# Fitting a helical minibinder to a prohead protease

The target, a prohead protease from unclassified Eubacteriales (possibly just one domain), poses a problem of mixed chemistry. Its strands display aromatic rings among charged side chains, with loops alongside. A binder must cover the greasy patches without stranding polar groups that would otherwise bond to water.

Target sequence: MNIKQIVNDTLSNDEQLTNLIGQNKIWFIKAPATENPFITFFIYDEYGKLYTDDIEEKTEYKVQVDIWSETDYTEIEERVVEVMENNNFTRASAQDFYEDDSNIYHKVLRYNYIKERGR

Starting binder, 93 residues: DKIKKIISRLKKAVERMKNLEVGSEDFDTATLQLYSKIIRLGIEIDINGSDGEDLFDELLELILELARYGRDDPEEARYILEMIFEVLDEMEQ

All complexes here are computer models, and every outcome is predicted from them rather than measured. Each variant is made from, and compared with, the template, meaning the best design so far. Substitutions are always in the binder, and the partners they contact are in the target.

## The alanine-rich loop and the aromatic sheet

I43V shortens a helix 2 residue that rests against the target's Ala31 and Phe38. The calculation finds essentially no difference, and the template stays. Valine only grazes Pro32, Ala33 and Phe38, suggesting that isoleucine's extra carbon contributes little.

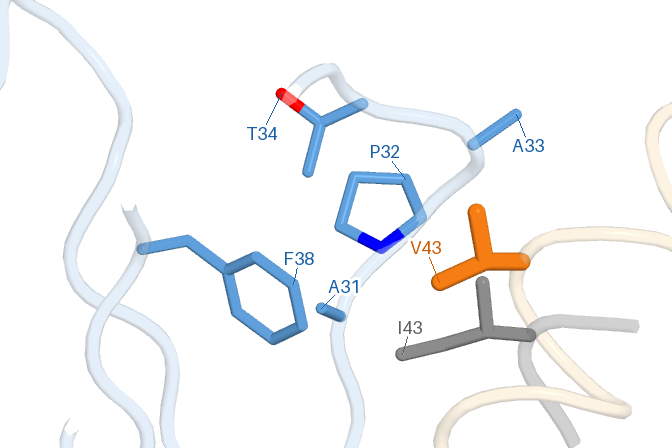
I43V near target Ala31, Pro32, Ala33 and Phe38, with the old side chain gray, the new one orange and target residues blue. In every panel, a dashed line is a polar contact in that particular model; the discussion ignores those that don't recur across predictions.

L32D and S36N alter the middle of helix 2, where Leu32 lies against the target's Phe42 and Arg110, and Ser36 meets Trp68 and hydrogen-bonds to His106. The pair is expected to hurt and is dropped. The model cannot place this variant reliably. Burying a carboxylate or crowding Trp68 could each be costly.

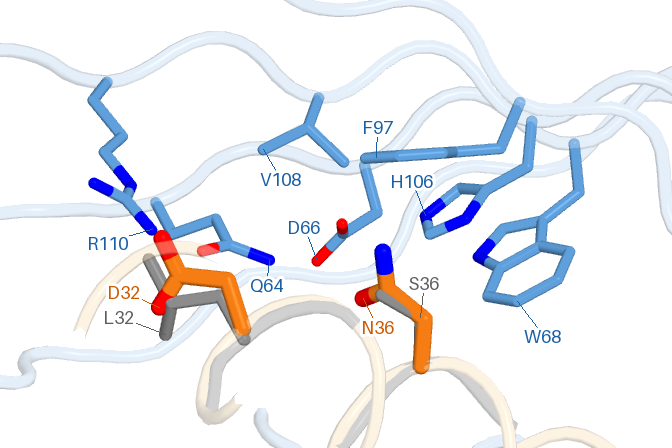
L32D and S36N, overlaid on the template's pose, near target Trp68, Phe97, His106 and Arg110.

K5R changes a helix 1 lysine that brushes the target's Asp101, while L64F enlarges a helix 3 leucine touching Ile29 and Phe42. A predicted loss follows, so neither is kept. No dependable pose emerges, though the ring may be too large for its space.

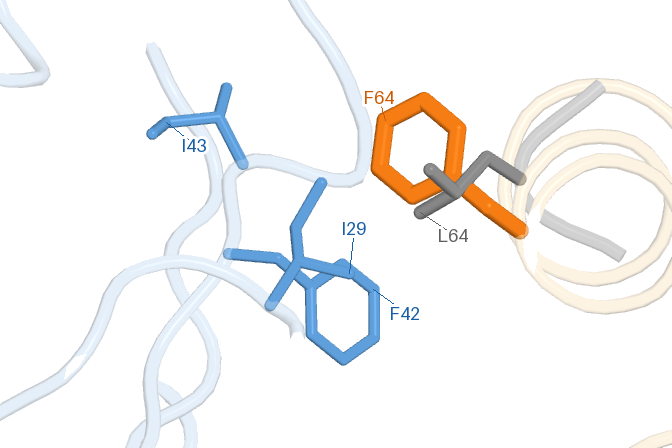
L64F beside target Ile29, Phe42 and Ile43.

I43Q puts an amide in place of the isoleucine beside the target's Ala31 and Phe38. It is favored by the calculation and becomes the template. Glutamine touches Ala33 and Phe38 and hydrogen-bonds to the backbone of Pro32, while binder Arg9 gains a salt bridge to Asp101. Loops often leave backbone groups unpaired, which probably explains the value of a polar tip here.

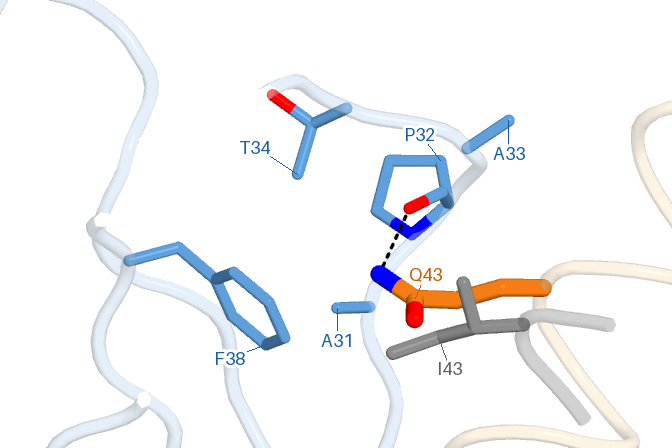
I43Q beside target Pro32, Ala33 and Phe38.

## Along helices 1, 2 and 3

R9P replaces that partner of the target's Asp101, and Q33F replaces a glutamine lying against Phe97. Together they are expected to reduce affinity and are discarded. The binding geometry is uncertain. Proline removes the charge and tends to break helices, so the result says little about phenylalanine alone.

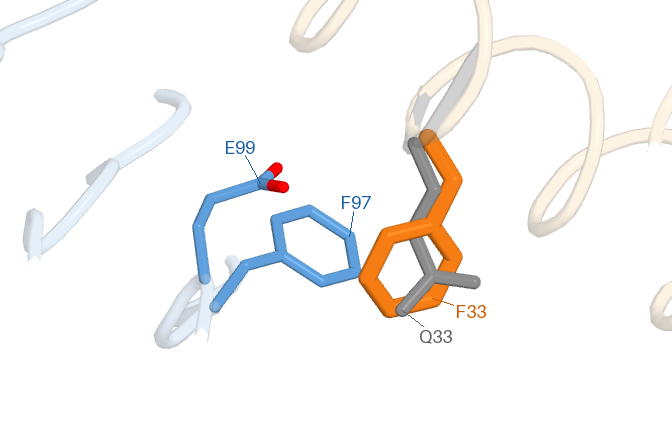
Q33F near target Phe97 and Glu99.

I47L changes a helix 2 contact with the target's Ala33, and L64Y changes the contact with Ile29 and Phe42. This variant is disfavored by the calculation, leaving the template unchanged. Leu47 has no lasting partner, and Tyr64 retains only Phe42. Hydrogen bonds from binder Ser36, Gln43 and Asp46 to Glu99, Pro32 and Ala33, respectively, also disappear, as though the binder were nudged out of position.

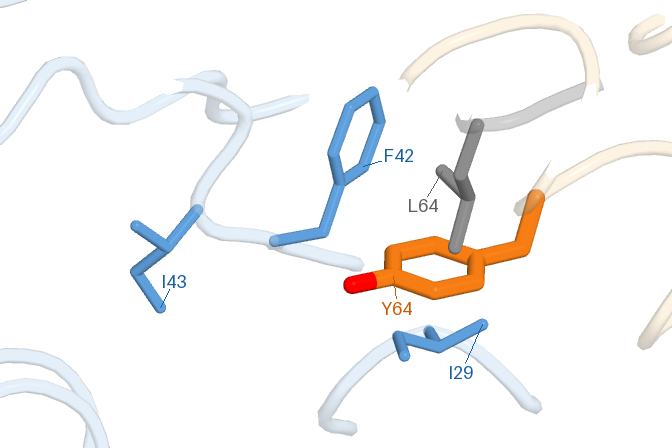
L64Y beside target Ile29, Phe42 and Ile43.

Q43L removes the amide bonded to the target's Pro32, and D57A removes helix 3's salt bridge partner for Lys30. The result is a predicted loss, and both are set aside. The pose is unreliable, but neither new side chain could supply the polar interaction of the one it replaces.

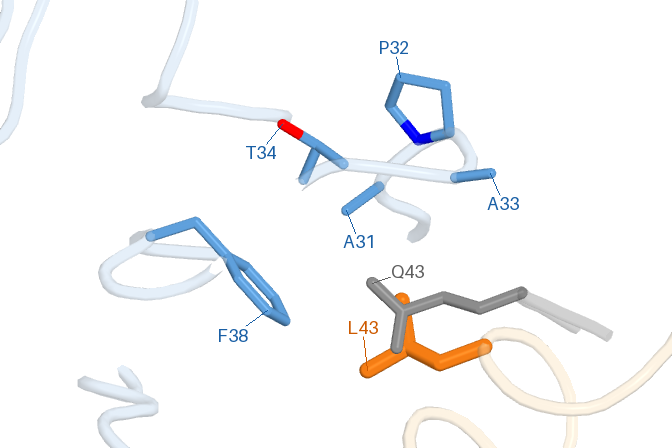
Q43L near target Pro32, Ala33 and Phe38.

Q33R adds positive charge beside the target's Phe97, while A67V enlarges a helix 3 alanine that scarcely reaches Arg110. The combination is expected to enhance affinity and is carried forward. Arginine keeps the Phe97 contact, valine settles against Phe42 and Tyr44, and binder Tyr35 now meets Asp66, although Arg9 loses its close contact with Asp101. Better coverage of the aromatic rings is a plausible cause, but the two contributions cannot be separated.

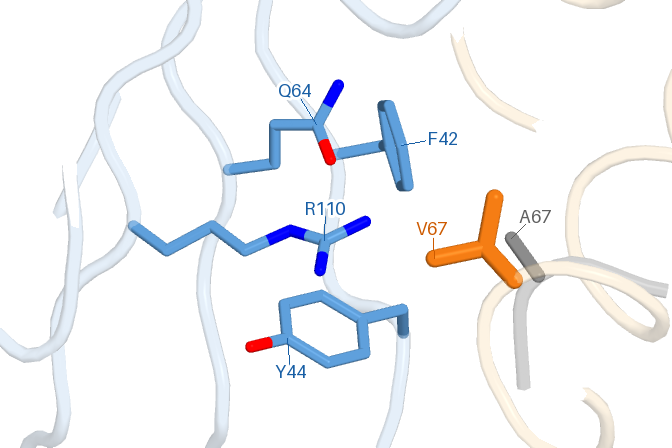
A67V near target Phe42, Tyr44 and Arg110.

Q43G deletes the side chain that bonds to the target's Pro32 and touches Ala33 and Phe38. The calculation disfavors it, so glutamine stays. Glycine holds no persistent contact, and binder Tyr35 loses its hydrogen bond to Thr40, though Thr29 gains one to Gln95. The missing loop contacts and glycine's poor helix propensity may both matter.

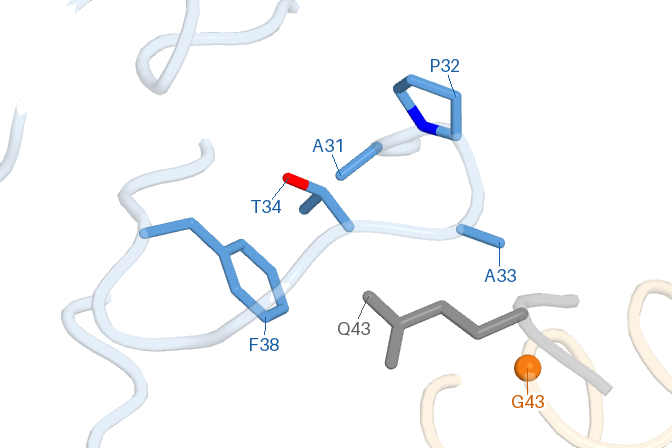
Q43G near target Pro32, Ala33 and Phe38.

## The surface around Phe97 and Trp68

S24T alters a binder loop residue with no regular partner, and L32S shrinks a leucine that by now lies against the target's Phe97. They bring a predicted gain and enter the template. Thr24 remains unengaged, and Ser32 still touches Phe97. Binder Thr29 bonds to Gln95 and Arg33 forms a salt bridge with Glu99, while Ser36 gives up its bonds to Glu99 and His106. A small, neutral residue at 32 may let the helix settle more comfortably.

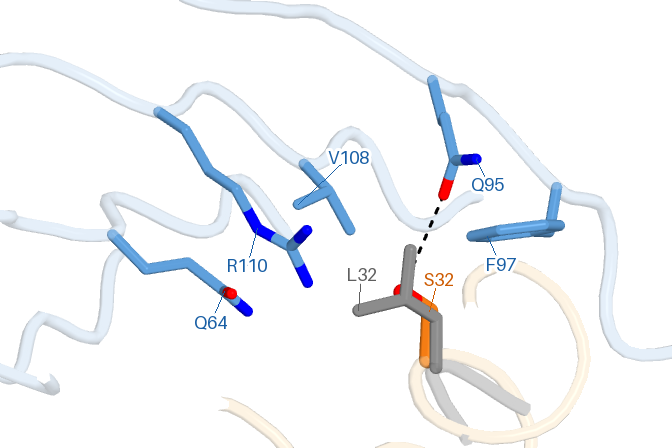
L32S near target Gln95, Phe97 and Arg110.

D28S removes a helix 2 salt bridge to the target's Arg110, and S36A strips the hydroxyl from a serine against Trp68 and Glu99. The pair is expected to help and is retained. Ser28 lightly contacts Gln95 and Arg110, and Ala36 keeps both neighbors. Binder Arg71 moves away from the like-charged Arg110 to meet Tyr44 and pair with Asp45, although this brings it near Lys62. That rearrangement, or shedding an unpaired hydroxyl, may outweigh the lost bridge.

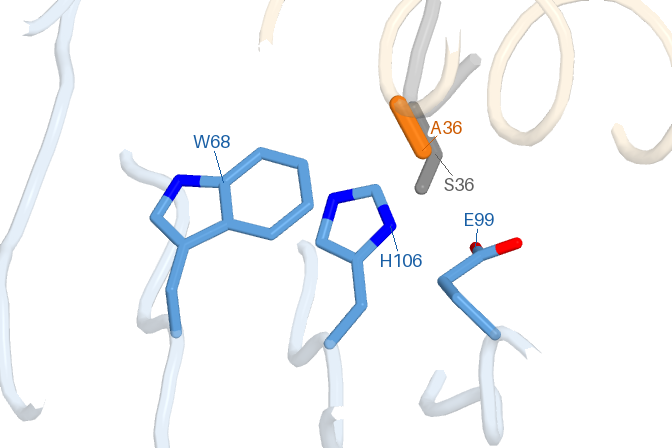
S36A beside target Trp68, Glu99 and His106.

R33E reverses the charge of a residue that covers the target's Phe97, bonds to the Tyr98 backbone and pairs with Glu99. D57E, made alongside it, lengthens the partner of Lys30. The variant is expected to reduce affinity and is not kept. Glu57 preserves its salt bridge, but Glu33 only skims Phe97 and Glu99, and binder Arg9 replaces Lys37 at Asp101. Repulsion from Glu99 is the likeliest explanation.

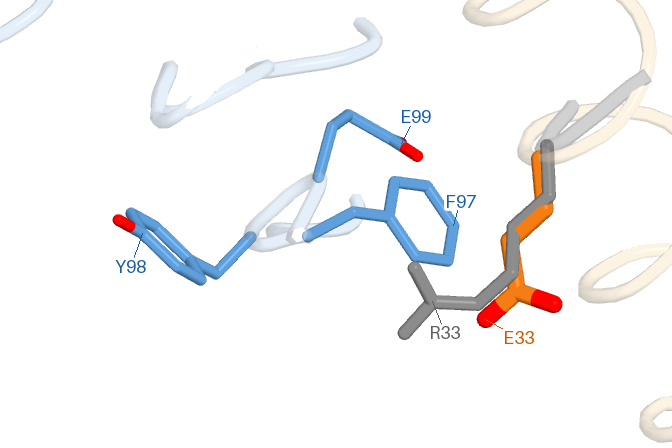
R33E near target Phe97, Tyr98 and Glu99.

## The core and its margins

I39V trims a helix 2 residue touching the target's Lys30, Phe38 and Trp68. R71Q neutralizes the arginine that meets Tyr44, pairs with Asp45 and sits near Lys62. Predicted binding is about the same, and the template stands. Valine retains both aromatic contacts, while glutamine disengages. Losing an attraction and a repulsion together may roughly cancel.

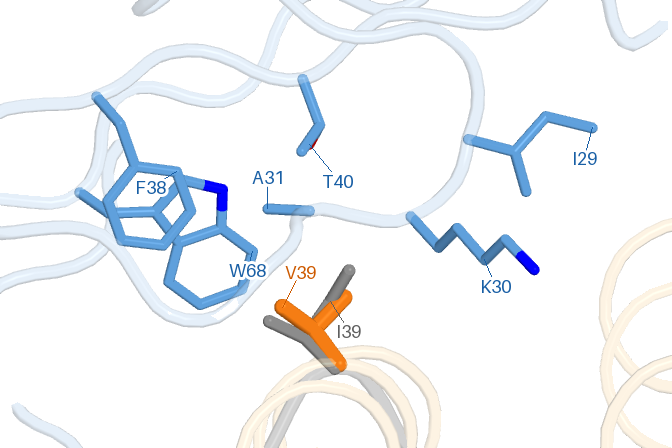
I39V among target Lys30, Phe38 and Trp68.

K2E reverses a helix 1 charge that has no sustained target contact. The calculation is indifferent, and lysine is kept. Glutamate likewise finds no partner, as suits a position outside the interface.

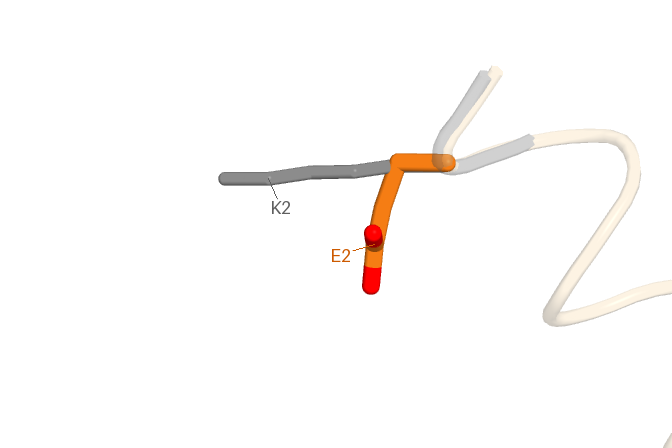
K2E, with no target residue near enough to draw.

R33I replaces the arginine engaging the target's Phe97, Tyr98 and Glu99, while A36T enlarges the alanine against Trp68 and Glu99. A large predicted loss rules the pair out. Isoleucine makes only glancing contact with Glu99. Threonine keeps its neighbors and bonds to His106, as does binder Ser32, and Lys37 pairs with Glu99. However, binder Tyr35 loses its bonds to Ile29 and Thr40 and its contact with Asp66. The new polar interactions apparently cannot repay the disruption at Arg33 and Tyr35.

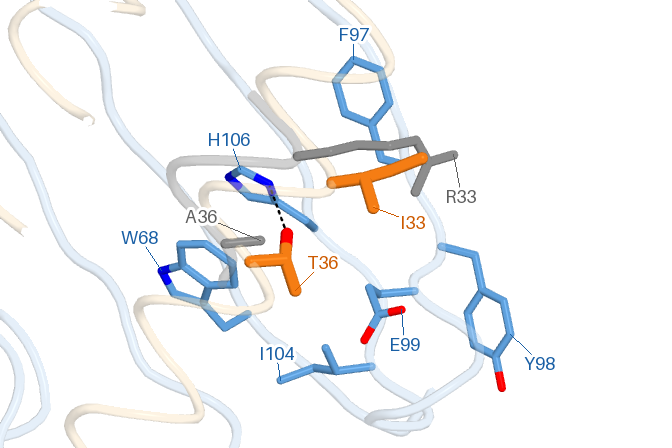
R33I and A36T near target Trp68, Phe97, Glu99 and His106.

T29N changes a helix 2 threonine that bonds to the target's Gln95 and touches Phe97, and L64V shortens the leucine against Ile29 and Phe42. The calculation favors this variant, which becomes the template. Asparagine keeps only Phe97, valine adds Tyr44 to the existing contacts, and binder Ser28 hydrogen-bonds to Arg110. A compact residue at 64 may fit the sheet better, consistent with the predicted losses in both variants that put a ring there.

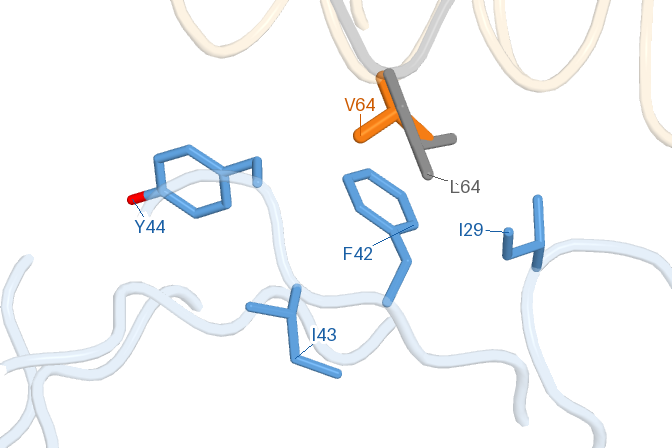
L64V beside target Ile29, Phe42 and Tyr44.

## What this target wants

That last variant is the best overall. It combines S24T, D28S, T29N, L32S, Q33R, S36A, I43Q, L64V and A67V, giving a confidently modeled interface and a large predicted gain over the start.

Final binder: DKIKKIISRLKKAVERMKNLEVGTEDFSNATSRLYAKIIRLGQEIDINGSDGEDLFDELLELIVELVRYGRDDPEEARYILEMIFEVLDEMEQ

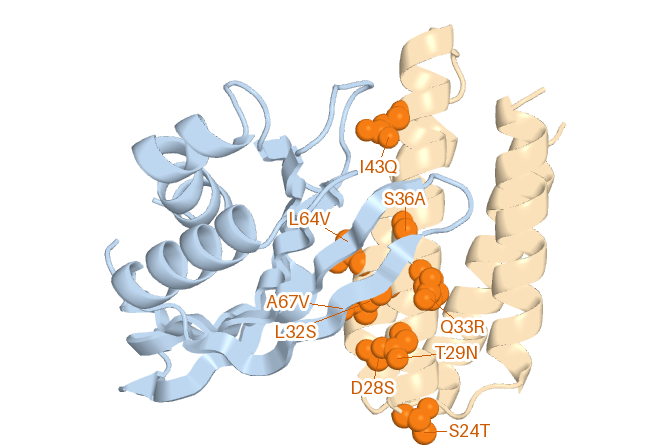
The final complex, with the target pale blue, the binder pale orange and side chains that differ from the start as orange spheres.

The predictions favor an interface carried by helices 2 and 3. The clearest preference, tested by single substitutions, is glutamine at binder position 43, reaching the target's loop backbone. Evidence from paired substitutions supports arginine at 33 beside Phe97 and Glu99, small neutral residues at 28, 32 and 36, and valines at 64 and 67 against Phe42 and Tyr44.

The favored models also retain binder Tyr35 bonded to Ile29 and Thr40, an aliphatic residue at 39 against Phe38 and Trp68, and an acid at 57 facing Lys30. The calculations argue against glycine at 43 and, less directly, against rings at 64, acids at 32 or 33, larger side chains at 36, proline in helix 1, and giving up Arg33 for a hydrophobic residue.